Interviewer: The target is a C-type lectin from Caenorhabditis elegans: MYFKMYFSMFMTLCLFGHVEAKCLANTPPQETTSSSAGGCMETYTPECGNLTSLFDYEFLTLLTSEQDGCTVFSCPRGLRPLVHASFENTELPKPTDIIQDTFIIVARYSWGQVEDMLSQFGIECDGDKWKVTKYLLGIHYATPDKEFRNLGRDGSYDGMKTEVMQMTCSTAHLPGD

The starting minibinder is: MDELFRRKSERVDGVSVLEEGDRKYFKLRTPEGDEVYFSVPKSKVEPFKSLRDFVRKLRKAAEEGDLDIFLAFLKYLR

Co-folded model of the target and the binder:
Amino acid sequence: MYFKMYFSMFMTLCLFGHVEAKCLANTPPQETTSSSAGGCMETYTPECGNLTSLFDYEFLTLLTSEQDGCTVFSCPRGLRPLVHASFENTELPKPTDIIQDTFIIVARYSWGQVEDMLSQFGIECDGDKWKVTKYLLGIHYATPDKEFRNLGRDGSYDGMKTEVMQMTCSTAHLPGD
Amino acid sequence: MDELFRRKSERVDGVSVLEEGDRKYFKLRTPEGDEVYFSVPKSKVEPFKSLRDFVRKLRKAAEEGDLDIFLAFLKYLR
């Protein structure tokens, strides 16, 4: 949550040139996953494009690793993944007391083991959009008085689909104007 | 940061607040006793009823362990 930590972590993320450049010999071998086809979370499809294009690198310190032959995205220890979404592009019921359509979906903190942020949200390509399908800690939204509310922690939203606007890790630094 | 807060900050409901340039800086103590520092653009504070109202909501979020949610929420709040 510190101002200085945010800037340092953000600079580290800018090193990931694999987003737009072709991967070279340093990419994990594909052959290690040939016997486990369909076991990895997809991050690219022709229809939805590259999921990483929805990462907010200004505020995201993305860690990448390999687990069981799959690339895993995670947040640094002590931060948690979150998704920005809109009630205009969701199967969730829209509350009557919102100030705006934008809301937040959060996942658990990363305290020890590397936790796959994509699996915590149940990310999938649906039609031509990347969607959230799991709501482990529900959602948060704002009221006209700028109070925030939490709904759906009881699992009642699981399986409903929400279009991803952006993905990031939690931060102590707010975006600049 | 500590030196600037000691010299120029004001207290609002137990939170030290300092304005510098186009940002407001905050220092608060968590229930666990840790000090947390952060800043926000003035433009994200101004839509609240008052600075005290902003600080009250900030304190509540910090006490509930949801400060990161509060800060992320401000990104899109109008």
């Amino acid at each position: 949550m510190y101002f200085k930590m945010y800037f340092s972590m953000f600079m580290t993320l800018c090193l990931f040139g694999h987003v737009e450049a072709k991967c070279l010999a340093n990419t994990p071998p594909q052959e290690t996953t040939s016997s486990s086809a369909g076991g990895c979370m997809e991050t690219y499809t022709p229809e939805c494009g590259n999921l990483t294009s929805l990462f907010d690198y200004e505020f995201l310190t993305l860690l990448t690793s390999e687990q069981d032959g799959c690339t895993v995205f995670s947040c640094p220890r002590g931060l948690r993944p979150l998704v920005h979404a809109s009630f205009e592009n969701t199967e969730l019921p829209k509350p009557t007391d919102i100030i705006q359509d934008t809301f937040i979906i959060v996942a658990r903190y990363s305290w020890g083991q590397v936790e796959d942020m994509l699996s915590q949200f149940g990310i999938e390509c649906d039609g031509d959009k990347w969607k959230v399908t799991k709501y482990l800690l529900g959602i948060h939204y704002a009221t006209p008085d700028k109070e925030f509310r939490n709904l759906g922690r009881d699992g009642s939203y699981d399986g409903m689909k929400t279009e991803v606007m952006q993905m990031t890790c939690s931060t102590a630094h707010l975006p600049g104007d | 940061m500590d030196e600037l807060f000691r010299r120029k900050s004001e207290r609002v409901d137990g939170v030290s607040v300092l304005e510098e340039g186009d940002r407001k800086y905050f220092k608060l103590r968590t229930p666990e006793g840790d000090e947390v520092y952060f800043s926000v653009p003035k433009s994200k504070v101004e839509p609240f009823k008052s600075l005290r109202d902003f600080v009250r909501k900030l304190r509540k979020a910090a006490e509930e362990g949801d400060l990161d949610i509060f800060l992320a929420f401000l990104k899109y709040l109008r």

Designer: Every structure and binding outcome here comes from prediction rather than measurement.

Interviewer: Tighter or looser binding after p.Leu67Val and p.Leu71Asp?

Designer: Far looser, by prediction. Binder Leu67 has no steady target contact and Leu71 only grazes target Thr171, yet the mutant has no reliable pose. Putting a charge in place of leucine may disturb the binder's fourth helix, though either edit could be responsible.

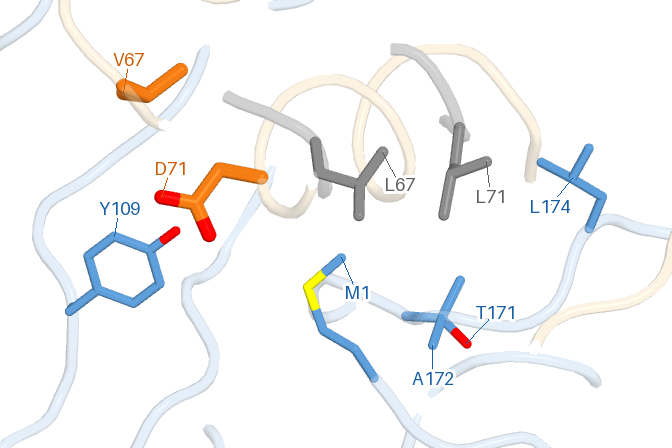
Edits p.Leu71Asp and p.Leu67Val are overlaid on the earlier pose near target Tyr109 and Thr171, with old side chains gray, new ones orange and target residues blue. Throughout, dashed lines are the polar contacts of just the one model drawn; some don't hold up in repeat predictions, and the text doesn't count them.

Interviewer: What happens to binding with p.Asp34Glu and p.Phe73Val?

Designer: Predicted binding increases, and this mutant becomes the incumbent. Binder Phe73 lies against target Ile104, Tyr141 and Ala142; valine meets Ile104 and Phe148. The pose shifts, costing binder Lys75 its hydrogen bond to target Gln166. A smaller hydrophobic side chain may fit this patch better, although Glu34, like Asp34 without steady target contact, could contribute.

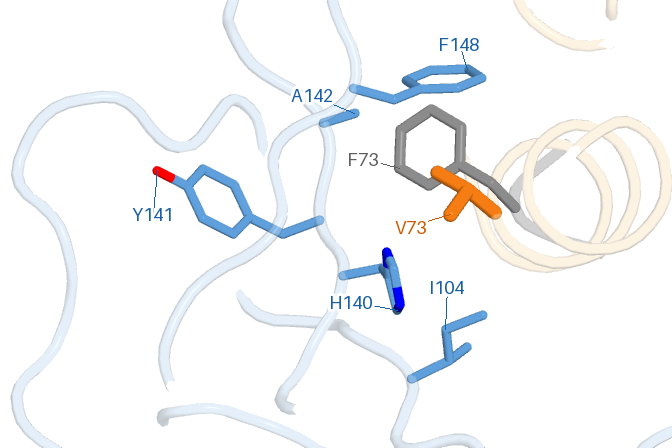
Edit p.Phe73Val is shown with target Ile104, Tyr141, Ala142 and Phe148.

Interviewer: Is p.Tyr25Met with p.Leu71Thr a favourable change?

Designer: No, it is predicted to be strongly unfavourable, with no dependable placement. In the incumbent, binder Tyr25 rests on target Phe3, and binder Leu71 brushes target Thr171. Losing the aromatic pairing may hurt, as may another polar replacement for Leu71.

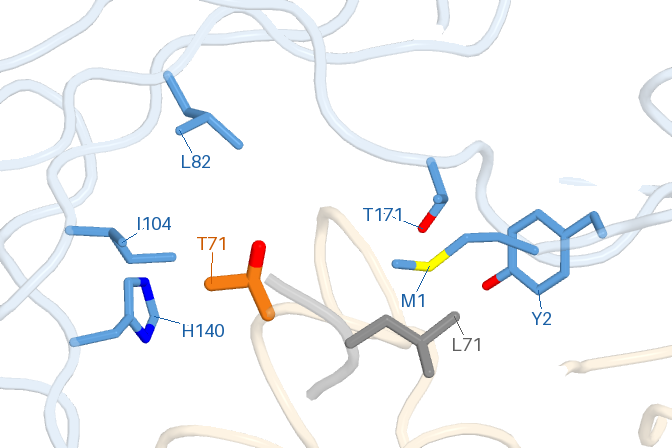
Edit p.Leu71Thr is overlaid on the earlier pose near target Met1, Tyr2 and Thr171.

Interviewer: Should p.Phe48Leu with p.Phe70Leu be avoided?

Designer: Yes, modelled binding drops sharply, and the pose becomes uncertain. Binder Phe48 ordinarily lies along target Lys146, and binder Phe70 against target Phe148. Leucine is still hydrophobic, so ring shape or size may matter at one or both positions.

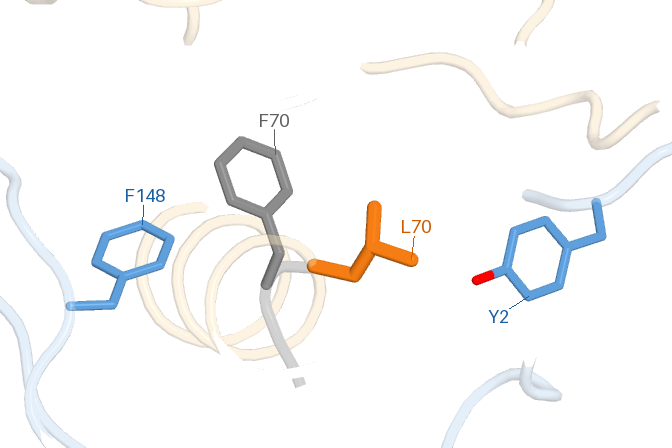
Edit p.Phe70Leu is overlaid on the earlier pose beside target Tyr2 and Phe148.

Interviewer: Is the mutant with p.Glu32His and p.Phe48Trp worse at binding than the incumbent?

Designer: Yes, far worse in prediction, with no convincing pose. Binder Glu32 has no steady target partner, so suspicion falls on position 48. Tryptophan may be too bulky beside target Lys146, but that edit is not isolated.

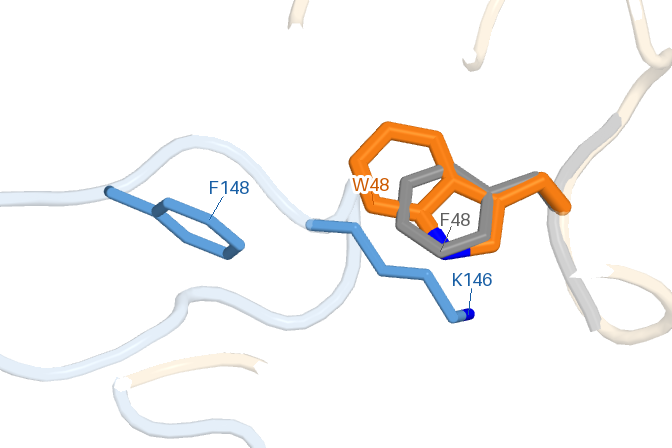
Edit p.Phe48Trp is overlaid on the earlier pose beside target Lys146 and Phe148.

Interviewer: How do p.Asp66Glu and p.Val73Lys alter recognition of the target?

Designer: Predicted recognition worsens greatly, leaving no trustworthy pose. Binder Asp66 forms a salt bridge with target Arg80, and glutamate at least keeps the charge. Lysine seems the likelier problem, since it puts a charge where binder Val73 meets the target's nonpolar Ile104 and Phe148.

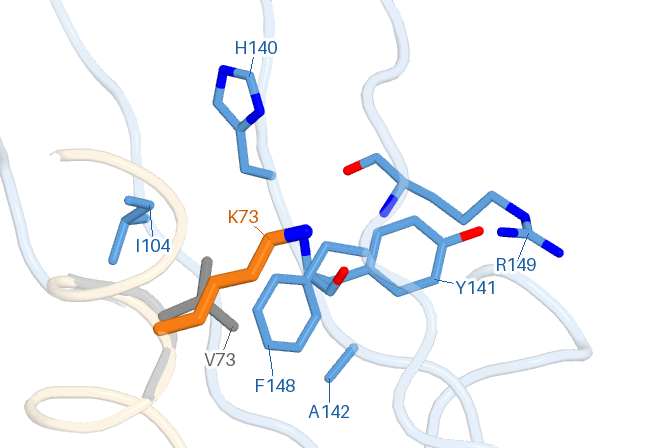
Edit p.Val73Lys is overlaid on the earlier pose among target Ile104, Ala142 and Phe148.

Interviewer: Tighter or looser after p.Ile69Ser and p.Phe70Ile?

Designer: Much looser, as computed, and the binder cannot be placed reliably. Its Ile69 normally sits against target Arg80 and His140, while its Phe70 meets target Phe148. Serine removes nonpolar bulk and isoleucine removes a ring, so both could weaken the helix's grip.

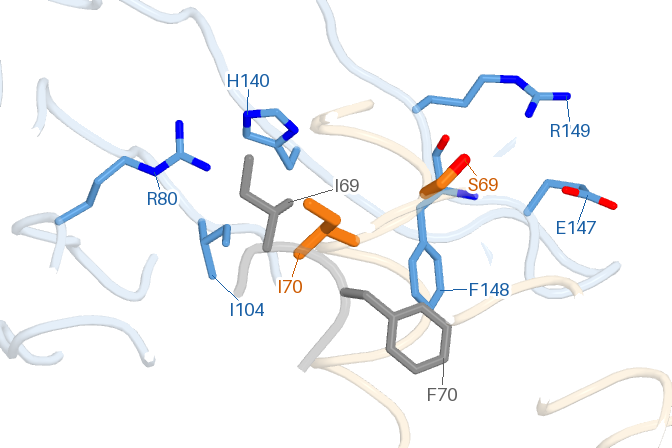
Edits p.Ile69Ser and p.Phe70Ile are overlaid on the earlier pose near target Arg80, His140 and Phe148.

Interviewer: What happens to binding with p.Ile69Leu and p.Val73Phe?

Designer: Predicted binding decreases. Binder Leu69 keeps target His140 but trades Arg80 for Phe148, and the restored Phe73 reaches target Ile99, Gln100, Ala142, Lys146 and Phe148. The pose moves: gains include a salt bridge from binder Lys60 to target Glu147, but binder Tyr76 and Arg78 lose backbone hydrogen bonds to target Gln100. The larger ring may unseat the binder's tail, which would fit the earlier preference for the valine mutant.

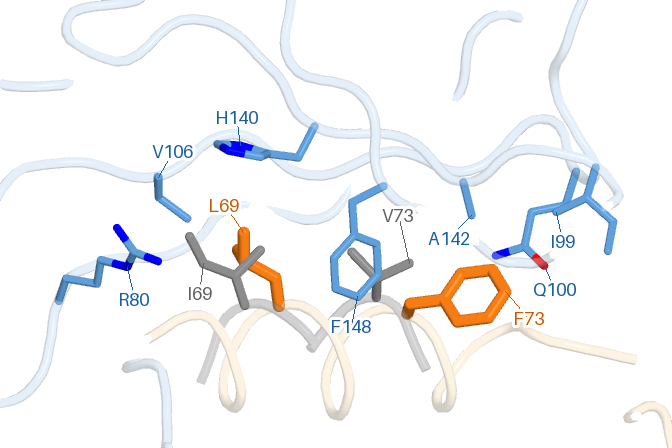
Edits p.Val73Phe and p.Ile69Leu are shown with target Arg80, Gln100, His140 and Phe148.

Interviewer: Is p.Ser39Val with p.Phe70Tyr favourable?

Designer: No, the prediction is very unfavourable, with no settled pose. Binder Ser39 has no steady target contact in the incumbent. Tyrosine keeps the ring that meets target Phe148, but its hydroxyl may be hard to bury there. An effect of Val39 remains possible.

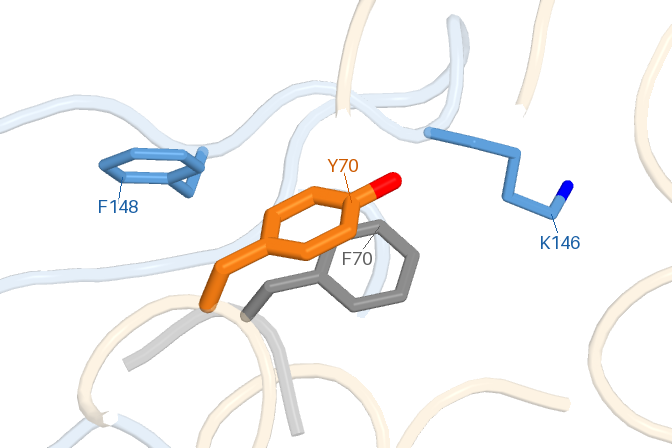
Edit p.Phe70Tyr is shown with target Lys146 and Phe148.

Interviewer: Should p.Pro47Leu with p.Leu77Ile be avoided?

Designer: No, the pair boosts predicted binding and is carried forward. Binder Pro47 only skims target Lys146, whereas Leu47 makes a backbone hydrogen bond to it. Binder residue 77 moves from target Ile99 and Lys146 to Ala142. In the shifted pose, binder Val73 gains target Tyr141, although hydrogen bonds to target Ser170 and Gln100 disappear. Freeing the backbone from proline, reshaping the tail, or both may improve the fit.

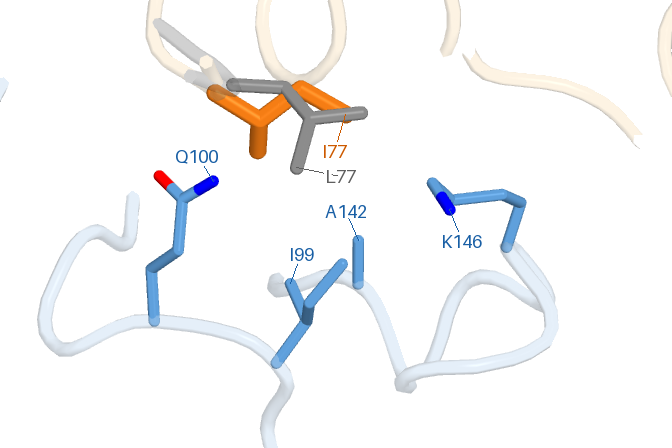
Edit p.Leu77Ile is shown with target Ile99, Ala142 and Lys146.

Interviewer: Is the mutant with p.Val36Ile, p.Tyr37Ala and p.Phe70Leu worse than the new incumbent?

Designer: Yes, its predicted binding is far worse. Binder Ile36 only brushes target His173 and Leu174, Ala37 loses the tyrosine's contact with target Tyr2, and Leu70 still meets target Phe148. The pose shifts, and binder Lys57 loses its hydrogen bond to the backbone of target Asp145. Removing either aromatic ring could explain the decline.

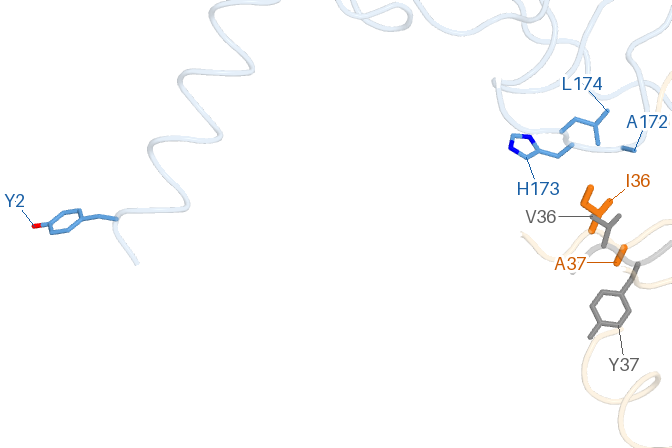
Edits p.Tyr37Ala and p.Val36Ile are shown with target Tyr2, His173 and Leu174.

Interviewer: How do p.Tyr37Leu, p.Lys57His and p.Ala72Glu alter recognition?

Designer: Modelled recognition worsens severely, and no clear pose emerges. Histidine may lack the reach that lets binder Lys57 lie along target Lys146 and Glu147 and bond to Asp145. The binder also loses the ring facing target Tyr2, and its Glu72 brings charge near target Leu82 and Ile104. Any of these could hurt.

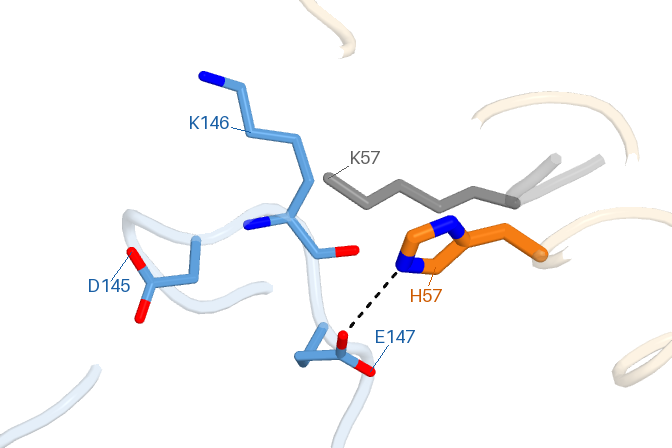
Edit p.Lys57His is shown with target Asp145, Lys146 and Glu147.

Interviewer: Tighter or looser after p.Arg56Ala, p.Lys57Ile and p.Tyr76Leu?

Designer: Far looser is the prediction, without a reliable placement. In the incumbent, binder Arg56 forms a salt bridge with target Glu147, Lys57 bonds to target Asp145, and Tyr76 bonds to target Gln166 while resting on His84 and Ile104. The nonpolar replacements cannot make those side-chain bonds, which plausibly explains their combined cost.

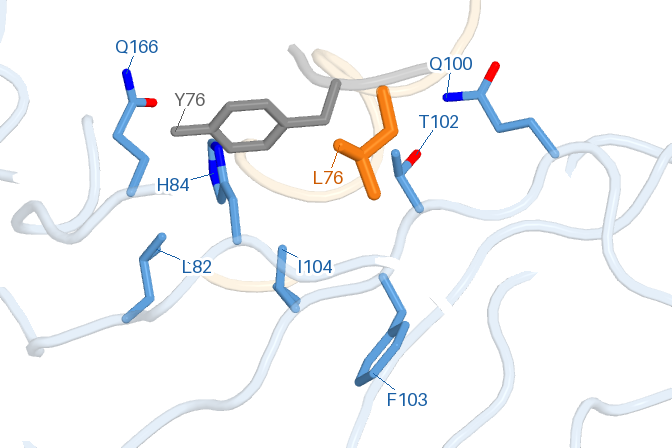
Edit p.Tyr76Leu is shown with target His84, Ile104 and Gln166.

Interviewer: What happens with p.Pro41Leu, p.Leu74Ile and p.Tyr76Ser?

Designer: Computed binding decreases. Binder position 41 has no steady target contact either way, and as the pose shifts, Ile74 settles against target Phe148, which Leu74 only grazes. Binder Ser76 makes a backbone hydrogen bond to target Thr102 but gives up His84, Ile104 and Gln166. Losing the tyrosine probably outweighs the gains.

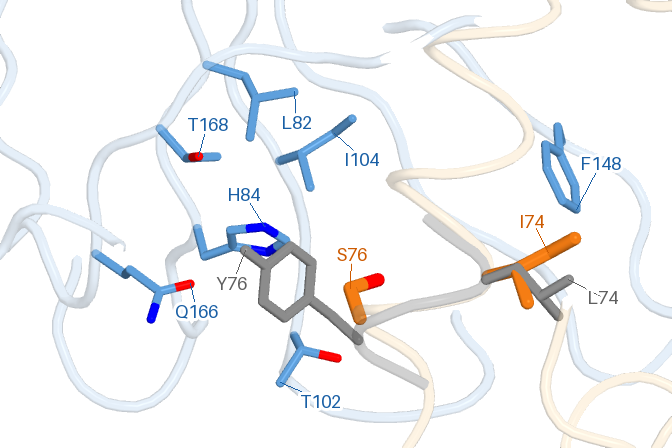
Edits p.Tyr76Ser and p.Leu74Ile are shown with target His84, Thr102, Phe148 and Gln166.

Interviewer: Are p.Glu32Tyr, p.Glu64Arg and p.Asp66Glu favourable together?

Designer: Yes, they are predicted to be favourable, and this mutant becomes the incumbent. Binder positions 32 and 64 have no steady target contact before or after. The longer Glu66 switches its salt bridge from target Arg80 to Arg153, while binder Asp68 loses contact with target Ser170. The new bridge or the more positive overall charge may help. Tolerance of Glu66 here also points to Lys73 as the problem in their earlier pairing.

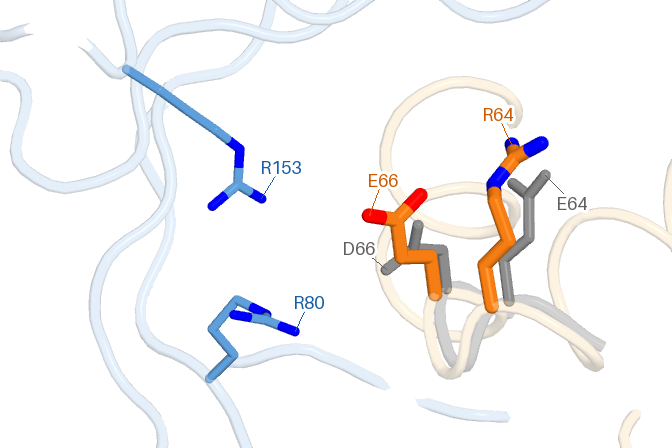
Edits p.Asp66Glu and p.Glu64Arg are shown with target Arg80 and Arg153.

Interviewer: Which design is best overall?

Designer: This incumbent, which has a confidently modelled interface and far better predicted binding than the start. It carries p.Glu32Tyr, p.Asp34Glu, p.Pro47Leu, p.Glu64Arg, p.Asp66Glu, p.Phe73Val and p.Leu77Ile.

Its sequence is: MDELFRRKSERVDGVSVLEEGDRKYFKLRTPYGEEVYFSVPKSKVELFKSLRDFVRKLRKAAERGELDIFLAVLKYIR

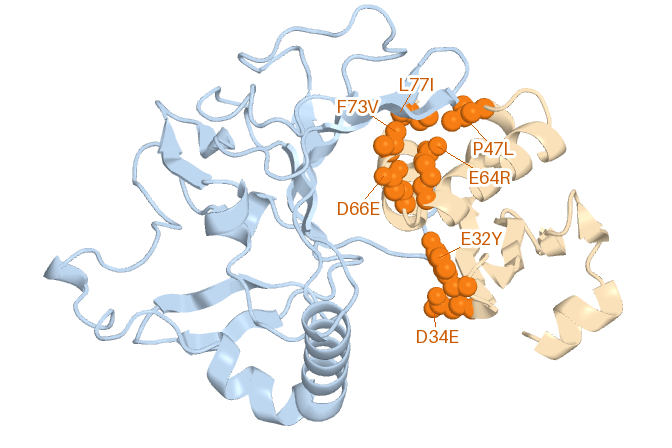
The whole final complex shows the target in pale blue and the binder in pale orange, with side chains that differ from the start as orange spheres.

Interviewer: What does this target want from a binder?

Designer: The predictions favour a hydrophobic face on the binder's fourth helix: Ile69 against target Arg80 and His140, Phe70 against target Phe148, and a compact Val73 among target Ile104, Ala142 and Phe148. Binder Tyr76 supplies a ring for target His84 and a hydrogen bond to Gln166, while binder Ile77 covers target Ala142.

Around that core, they favour binder Leu47 and Phe48 at target Lys146, and a long Lys57 reaching the backbone of target Asp145. Complementary charges pair binder Lys60, Glu66, Asp68 and Lys75 with target Glu147, Arg153, Arg80 and Asp56, respectively. In the final model, binder Ser39 also bonds backbone to backbone with target Ala172 and Leu174.

They disfavour charge or a large ring at binder position 73, polar residues at 69 and 71, and replacing Tyr37, Phe48, Lys57, Phe70 or Tyr76. Since every mutant combines edits, each of these single-position preferences is an inference.